# A minibinder at the helical face of a DUF1492 protein

Target, a DUF1492 domain-containing protein from Halanaerobiaceae: MTIKAGLDNSVFRFVEHELYNYQETIKDLKEINHDDIETKSSGNLLPYDRYSSNRSYPWGSSTEDCGIDLITNKIAYRMKRTIEAIGRAKKRLDDEKKELFRLKYQKGMSWQQITIEINISRRTYYRWRDEIVYITAEEMGLC

Starting binder, an 83-residue minibinder: EEFTFENDDYIVVVYIFRNEGGSRLALLYLRRRGSRPPSYLGMAFNIDDPEERSDFEEIVEALREILRFRSEEFVLFRNALLQ

Co-folded model of the target and the binder:
């Protein structure tokens, strides 16, 4: 029995990282999949979504060689699977944990801010955080 | 089991483990050195599934090529993976 929701520490860290990056992963997938940005009326120099991402990919900022397009498709498939797994996990959360998810992973609030905002103890905060992470790990197939 | 490959600009981490169902899984991270929060791409693979194992190996090899890691480091990694 581990203190991190019964998960190997490396798995816990991986899942939390993906939870924090959920919105950026959605943006990155849209940039790879040009269909989502083709309707821009004025910006034809470069897609703004690509430059608004906090992540820098070795292949996304330069001209790609042969073979990289195939790898990009495989990476996009995996990103889509991650987004879908997190989406399924969110649907399994009750309203209180959905709110914690939003405040912690989407707004980036500290545990101190969150415990005041939604009137919970530090112990309850970590218990709910661990449950969110475990449910997400299950949906990702990591348990 | 964790494997780390680094150059001046990037870090690639591979973590291989078995889940409770006994499946061998690989977690793959790509991080840009010095980023805050670390910019990286995370992927997971069930490497007992032949198609997923193939995708994992292709992506790792492509990252080696793109990031210009030395092949000796990847030979040791690939040999360990085949164990």
């Amino acid at each position: 029995m581990t203190i991190k929701a019964g998960l190997d520490n490396s798995v816990f860290r991986f899942v939390e990282h993906e939870l924090y990056n959920y919105q950026e992963t959605i943006k990155d997938l849209k940039e790879i999949n040009h269909d989502d940005i083709e309707t821009k009326s004025s910006g034809n120099l470069l897609p703004y979504d690509r430059y608004s991402s906090n992540r820098s990919y070795p292949w996304g900022s330069s001209t790609e060689d042969c073979g990289i397009d195939l790898i990009t498709n495989k990476i996009a498939y995996r990103m889509k699977r991650t987004i879908e797994a997190i989406g399924r996990a969110k649907k399994r959360l009750d309203d209180e944990k959905k709110e914690l998810f939003r405040l912690k992973y989407q707004k980036g609030m500290s545990w101190q801010q969150i415990t005041i905002e939604i009137n919970i103890s530090r112990r309850t905060y970590y218990r709910w955080r661990d449950e969110i992470v475990y449910i997400t790990a299950e949906e990702m197939g990591l348990c | 089991e964790e494997f780390t490959f680094e150059n001046d600009d990037y870090i690639v981490v591979v973590y291989i483990f078995r889940n409770e169902g006994g499946s061998r899984l690989a977690l793959l991270y790509l991080r840009r050195r010095g980023s805050r929060p670390p910019s990286y791409l995370g992927m997971a693979f069930n490497i007992d599934d032949p198609e997923e194992r193939s995708d994992f190996e292709e992506i790792v090899e492509a990252l080696r090529e793109i990031l210009r890691f030395r092949s000796e480091e990847f030979v040791l990694f690939r040999n360990a993976l085949l164990q």

The site lay mostly on the target's helices. It combined a nonpolar surface, formed by Val11, Phe14, Ile71, Ile75 and Leu142, with a positively charged group, Lys74, Arg78 and Arg81. The starting binder met it with strands 2, 3 and 4 and with helix 1, whose Glu52, Asp55 and Glu58 formed salt bridges to those basic residues.

All structures and changes in binding came from a computational model that evaluated predicted interfaces, and none was measured. Each mutant carried one substitution and was compared with the parent sequence, meaning the best design up to that point.

## The rim of the interface

The Y40H mutant, set against the parent sequence, was predicted to be an equivalent binder of the target. Tyr40, in the binder's loop before strand 4, had rested against target His17. The smaller, more polar histidine instead touched target Asn21 and hydrogen-bonded to it. One edge contact seemed to have been traded for another of similar worth, and Tyr40 was retained.

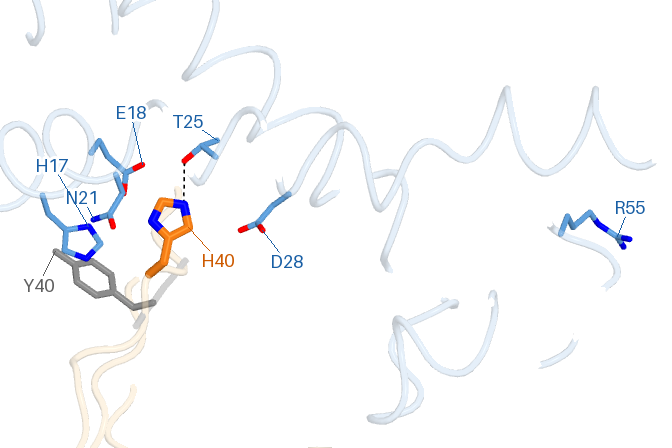
Y40H near target His17, Glu18 and Asn21, with the old side chain gray, the new one orange and target residues blue. The close-ups each come from a single predicted structure, whose polar contacts are dashed; the description keeps to bonds found in a majority of the models.

There was reason to expect that G42K made binding weaker. Gly42, on binder strand 4, had only grazed target Phe14, Glu18 and Thr82. Lysine reached Phe14 and hydrogen-bonded to His17, but the binder shifted. Although its Phe17, Leu27 and Ala44 found new contacts, its Tyr15 lost hold of target Asp8 and Ser10. Glycine probably allowed a close approach that the long side chain obstructed, so it was kept.

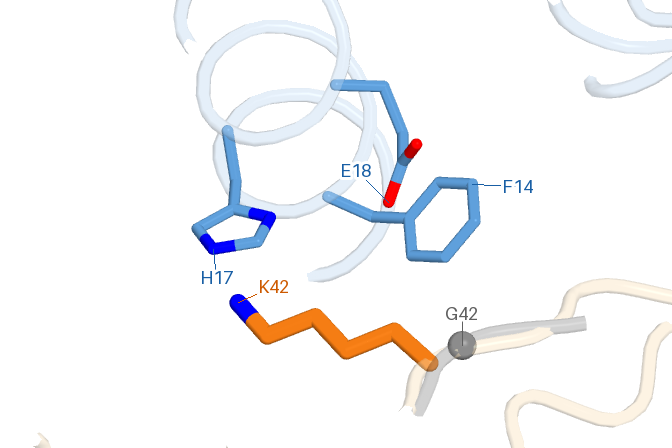
G42K beside target Phe14, His17 and Glu18.

The binder with I66E was expected to bind about as avidly as the parent sequence. Ile66, on helix 1, had made a nonpolar contact with target Ile68. With glutamate the pose moved, and the side chain lay against target Tyr51. The isoleucine contact appeared to be replaceable, but the exchange offered no advantage and was not adopted.

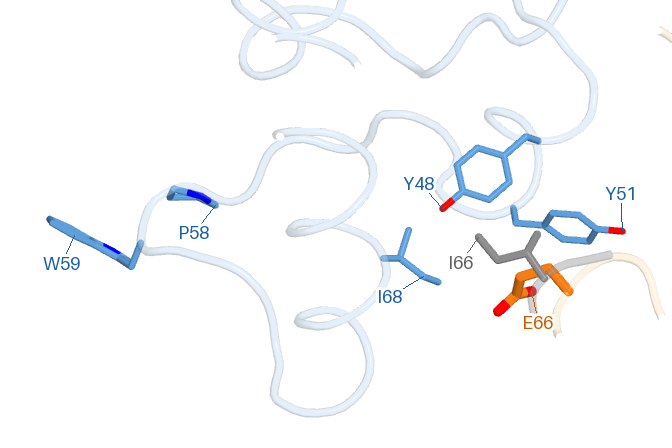
I66E with target Tyr51, Trp59 and Ile68.

Owing to S39D, the modelled complex strengthened. Ser39, a binder loop residue, had no steady contact with the target, and aspartate only brushed target Asn21. Elsewhere, binder Glu20 lost its contact with target Cys143. These contacts did not explain the gain, although an added negative charge might have suited the basic residues around the site. S39D entered the parent sequence.

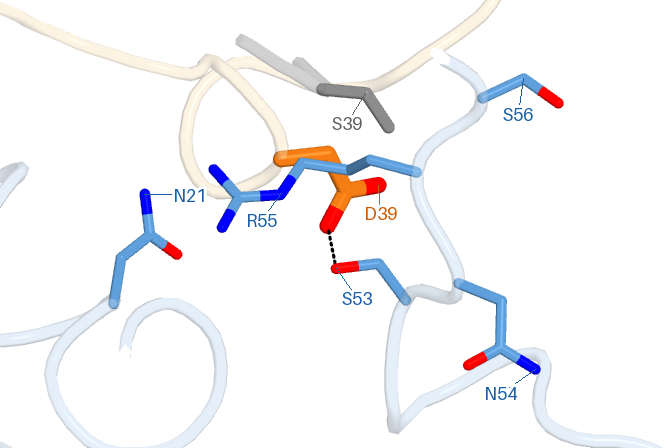
S39D near target Asn21, Asn54, Arg55 and Ser56.

## Strands 2 and 4

In the Y10V mutant, predicted recognition of the target was intact. Tyr10, on binder strand 2, had leaned on Pro58 in a target loop, whereas the shorter valine made no lasting contact. Binder Arg32 meanwhile met target Arg50. The ring-to-proline contact was apparently either minor or compensated, and the parent sequence stayed unchanged.

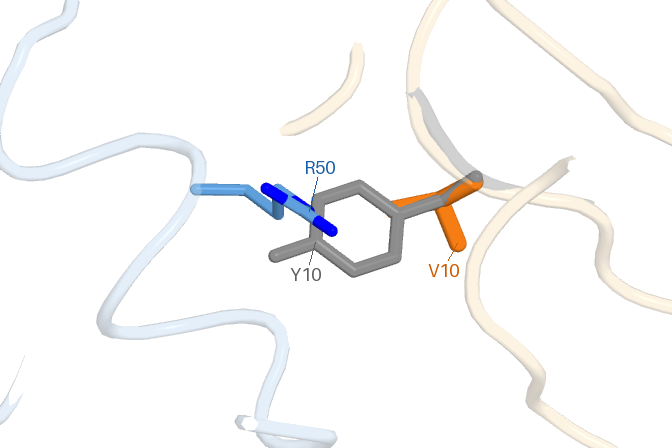
Y10V with target Arg50, the old binder laid onto the new pose.

With M43E in place, the binder was predicted to hold the target far more loosely. Met43, on strand 4, had lain against target Ile75 and Arg78. Glutamate still touched Arg78 but formed no salt bridge and lost Ile75, and a new contact between binder Leu30 and target Pro58 did not make up the difference. The likely cost was putting a carboxylate, which prefers water, where a flexible nonpolar chain had covered a hydrophobic surface. Met43 stayed.

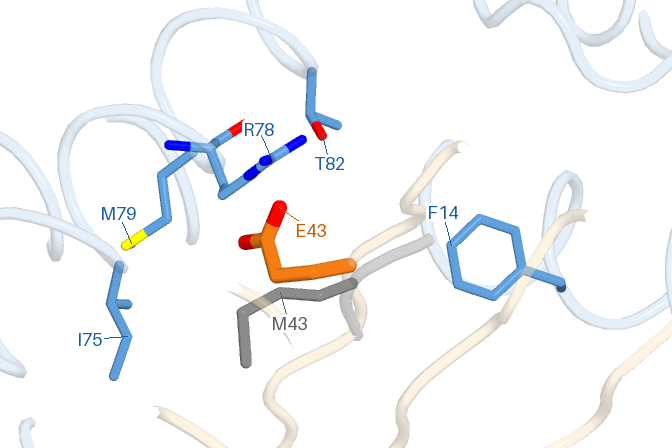
M43E among target Phe14, Ile75, Arg78, Met79 and Thr82.

The R18Y mutant was computed to be about as good a binder as the parent sequence. On binder strand 2, arginine and tyrosine alike made only glancing contact with target Asp8. Removing the positive charge therefore broke no salt bridge, and the aromatic ring found no surface to cover. The substitution was set aside.

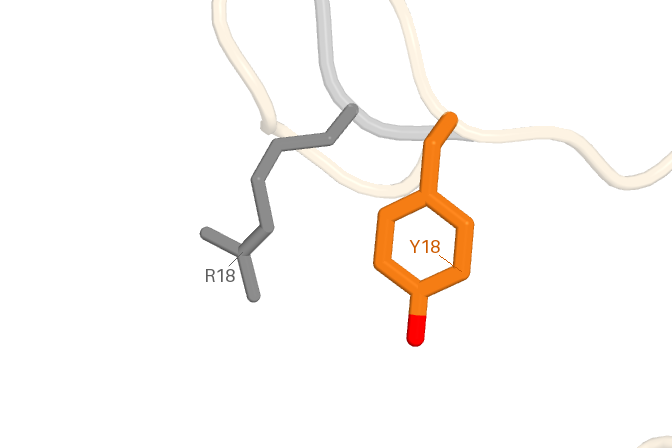
R18Y, with no target residue close enough to be drawn.

The model suggested that A44E made binding weaker. Ala44, on binder strand 4, had touched target Phe14 and Leu142 while its backbone hydrogen-bonded to Arg78. Glutamate preserved all of this and added a salt bridge to target Arg81. Plausibly, that bridge did not repay the cost of drawing a charge out of water and placing it beside nonpolar side chains. Alanine was retained.

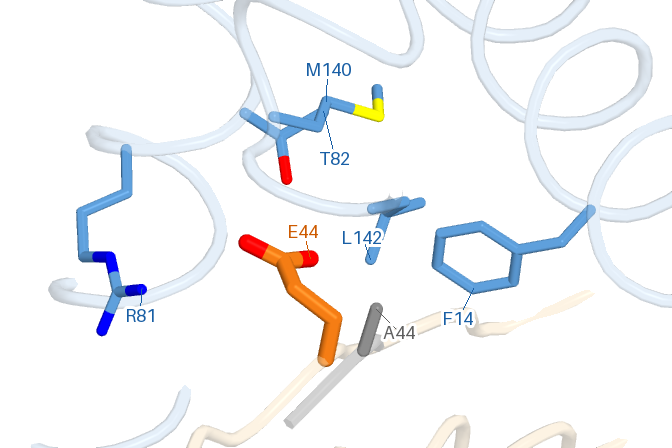
A44E with target Phe14, Arg81, Met140 and Leu142.

## The surface around target Arg78 and Phe14

The binder with F45E was expected to bind far less avidly than the parent sequence. Phe45, on strand 4, had lain against target Arg78, an arrangement in which an aromatic ring can engage both the arginine's carbon chain and its flat, charged end. Glutamate offered a complementary charge, yet the mutant could not be placed on the target with confidence, so its contacts were unknown. It was discarded.

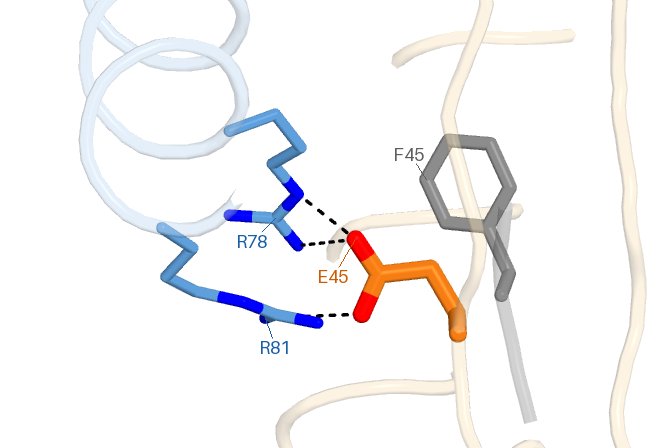
F45E near target Arg78 and Arg81.

Owing to F45N, the predicted complex weakened greatly. Asparagine removed the same ring from target Arg78 without adding a charge, and again no reliable binding arrangement emerged. Taken with the glutamate result, this pointed to loss of the large nonpolar ring as the shared problem, whether at the interface or in the binder's own fold. Phe45 remained.

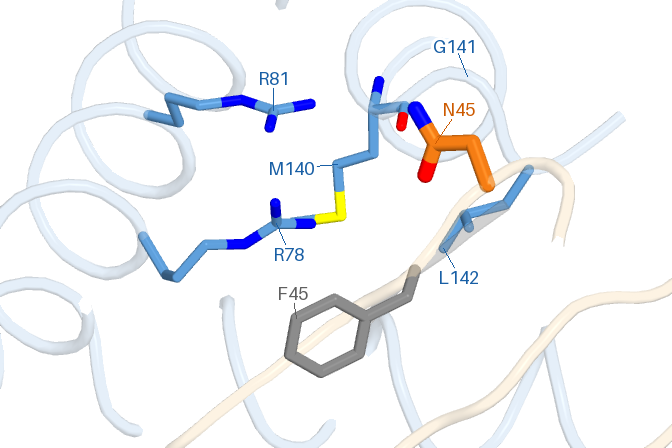
F45N laid onto the earlier design's pose, with target Arg78, Arg81 and Leu142.

In the L27K mutant, computed recognition of the target was far poorer. Leu27, on binder strand 3, had nestled against target Ser10 and Phe14. With lysine, the model found no convincing way to seat the binder. A long, charged side chain was presumably ill suited to a snug spot beside an aromatic ring, and leucine was kept.

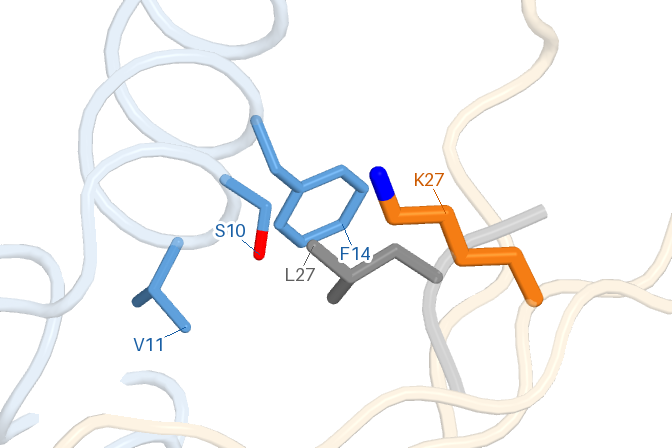
L27K beside target Ser10, Val11 and Phe14.

Once A44Y was introduced, the binder was predicted to bind more tightly. Tyrosine kept alanine's contacts with target Phe14 and Leu142 and the backbone hydrogen bond to Arg78, and it extended to Thr82 and Met140. Binder Phe17, Asn19 and Glu20 also gained contacts with target Leu142, the Gly141 backbone and Cys143, respectively. The position evidently had spare room, which an uncharged ring could fill more favorably than glutamate had. A44Y joined S39D in the parent sequence.

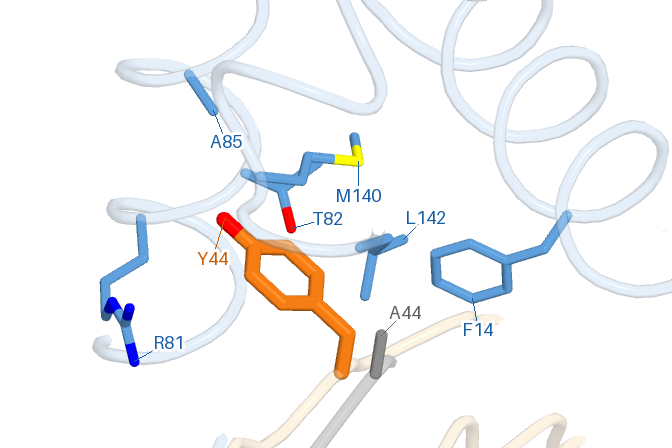
A44Y among target Phe14, Thr82, Ala85, Met140 and Leu142.

## The sheet between the target's two ends

The Y15E mutant, set against this parent sequence, was modelled as an equivalent binder. Tyr15, on strand 2, had touched target Asp8 and Ser10 and hydrogen-bonded to Asp8. Glutamate instead hydrogen-bonded to Ser10 and formed a salt bridge with target Arg13. Binder Phe17 lost target Leu142, and binder Asn19 lost its hydrogen bonds to the target's C-terminal backbone. Gains and losses seemed to balance, with this polar edge accepting either side chain. Tyr15 stayed.

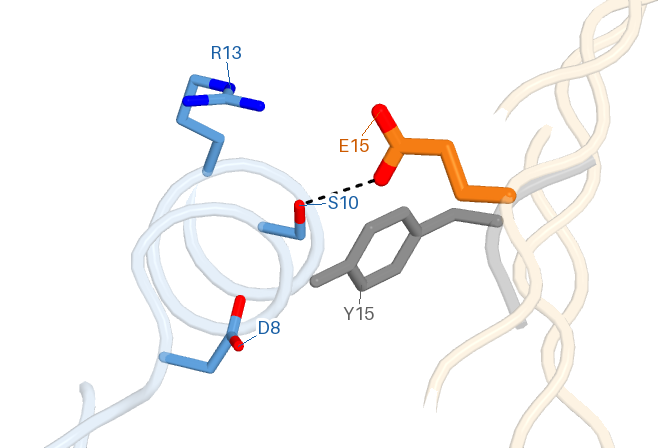
Y15E with target Asp8, Ser10 and Arg13.

There was reason to expect that L27Y made binding much weaker. In this parent sequence, Leu27 touched target Val11, Phe14 and Leu142, but tyrosine kept only Phe14. Binder Tyr15, Phe17 and Asn19 also lost contacts, although binder Tyr44 newly engaged target Arg81. The rigid, hydroxyl-tipped ring probably fitted poorly and disturbed its neighbors. Together with the lysine result, this suggested a need for a compact nonpolar side chain, and Leu27 was retained.

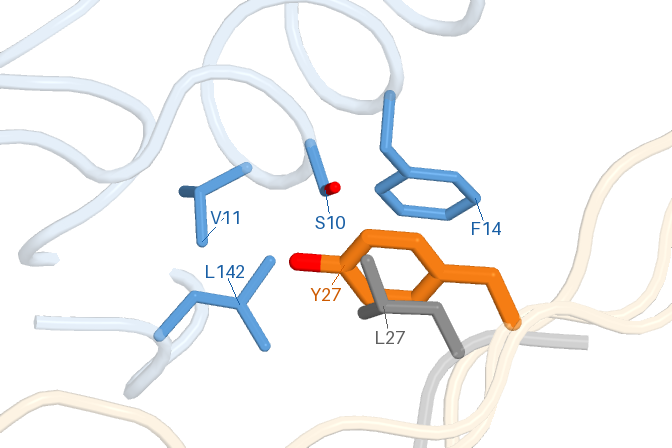
L27Y with target Ser10, Val11, Phe14 and Leu142.

The binder with Y44S was expected to bind less avidly than the parent sequence. Serine kept target Phe14 and the backbone hydrogen bond to Arg78, but no longer reached Thr82, Met140 or Leu142. Binder Tyr10, Phe17 and Asn19 lost contacts too. Since the backbone bond survived with every residue tried here, the differences most likely came from how well each side chain filled the largely nonpolar space. Tyr44 was kept.

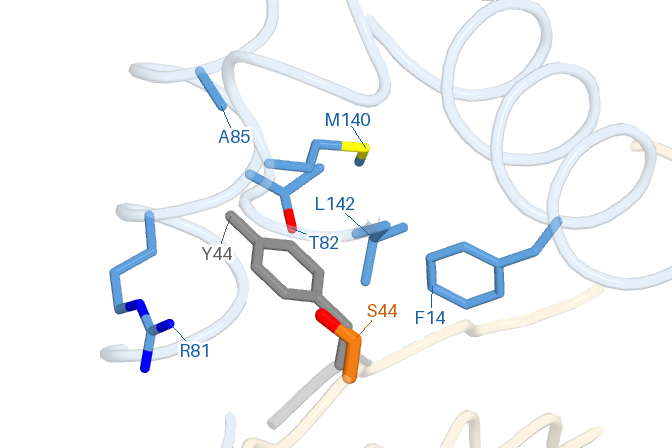
Y44S among target Phe14, Thr82, Met140 and Leu142.

## Helix 1 and the binder's loops

Owing to E65R, the computed complex strengthened. Binder Glu65, on helix 1, had no steady partner, whereas arginine formed a salt bridge with the target's Asp65. The charge reversal probably replaced a mild repulsion with an attraction. Binder Leu30, Arg32 and Asp39 also engaged target Ser56, the last two through backbone hydrogen bonds, while binder Tyr10 and Asn19 gave up contacts. The gain might thus have reflected this rearrangement as well as the bridge. E65R was carried forward.

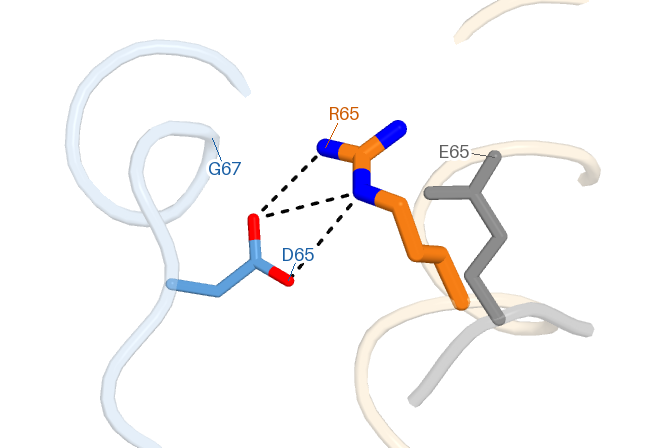
E65R near target Asp65 and Gly67.

In the P37Q mutant, predicted recognition was poorer. Proline and glutamine, in the binder loop before strand 4, both merely skimmed target His17, so the direct contact explained little. Elsewhere, binder Tyr29 lost its hydrogen bond to the target Phe14 backbone and its contact with His17, and binder Leu30 left target Ser56. New contacts formed with target Pro58 and Trp59. Proline restricts the backbone and may have held the loop in a useful shape, so it stayed.

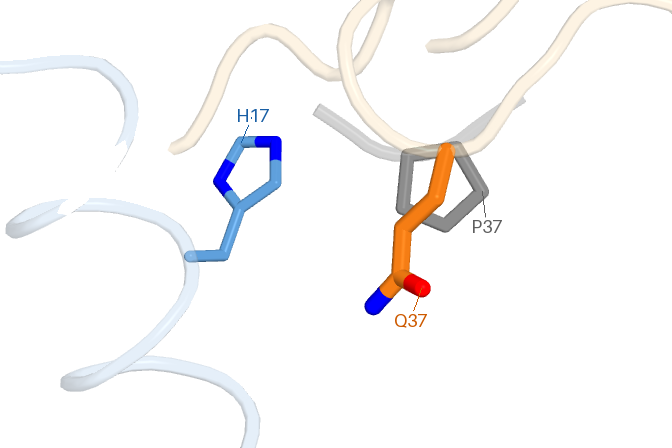
P37Q beside target His17.

With I47V in place, the binder was predicted to bind as before. Neither isoleucine nor valine made steady contact with the target from this binder loop. Trimming a single carbon there apparently mattered little, and the substitution was not adopted.

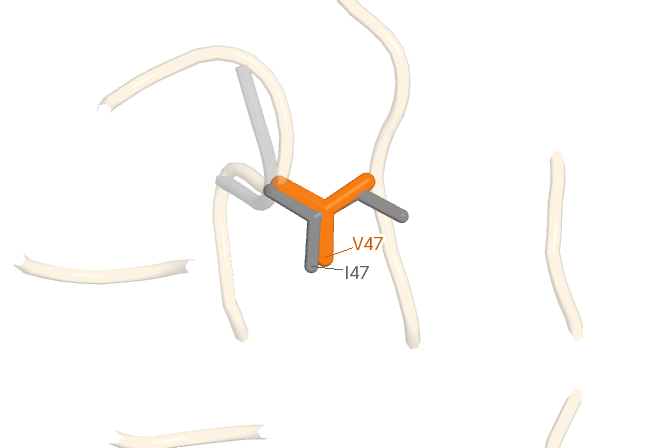
I47V, with no target residue near enough to be drawn.

## The interface as a whole

The best design carried S39D, A44Y and E65R. It was predicted to bind far better than the starting binder, and its interface was modelled with confidence.

Final sequence: EEFTFENDDYIVVVYIFRNEGGSRLALLYLRRRGSRPPDYLGMYFNIDDPEERSDFEEIVEALRRILRFRSEEFVLFRNALLQ

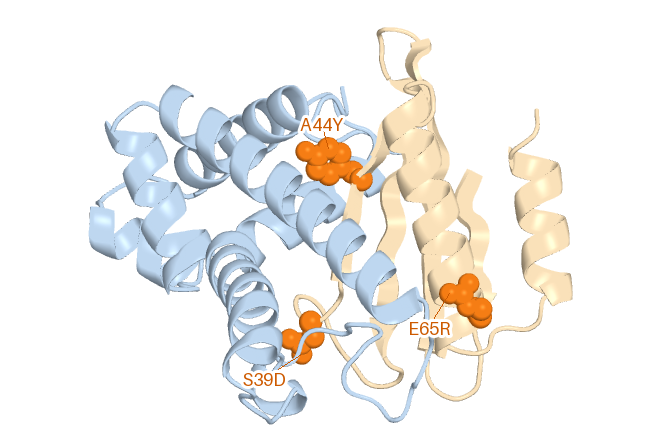
The whole final complex, with the target pale blue, the binder pale orange and the side chains that differ from the start as orange spheres.

The predictions favored a nonpolar center on binder strands 3 and 4. Leucine at position 27 fitted against target Val11, Phe14 and Leu142, and methionine at 43 covered Ile75. Tyrosine at 44 reached from Phe14 to Thr82 and Met140, while phenylalanine at 45 lay against Arg78. Around this center, the model favored keeping Gly42 and Pro37, probably for clearance and loop shape.

Charge was best placed at the margins: arginine at binder position 65 opposite target Asp65 and, for less clear reasons, aspartate at 39. The acidic residues of helix 1 still paired with target Lys74, Arg78 and Arg81, though their importance was never tested. Binder positions 10, 15, 18, 40, 47 and 66 tolerated the substitutions tried.

The predictions argued against charged or small polar residues in the center and against a bulky ring at position 27. Glutamate at 43, 44 or 45 was disfavored despite the nearby target arginines, even where it formed a salt bridge.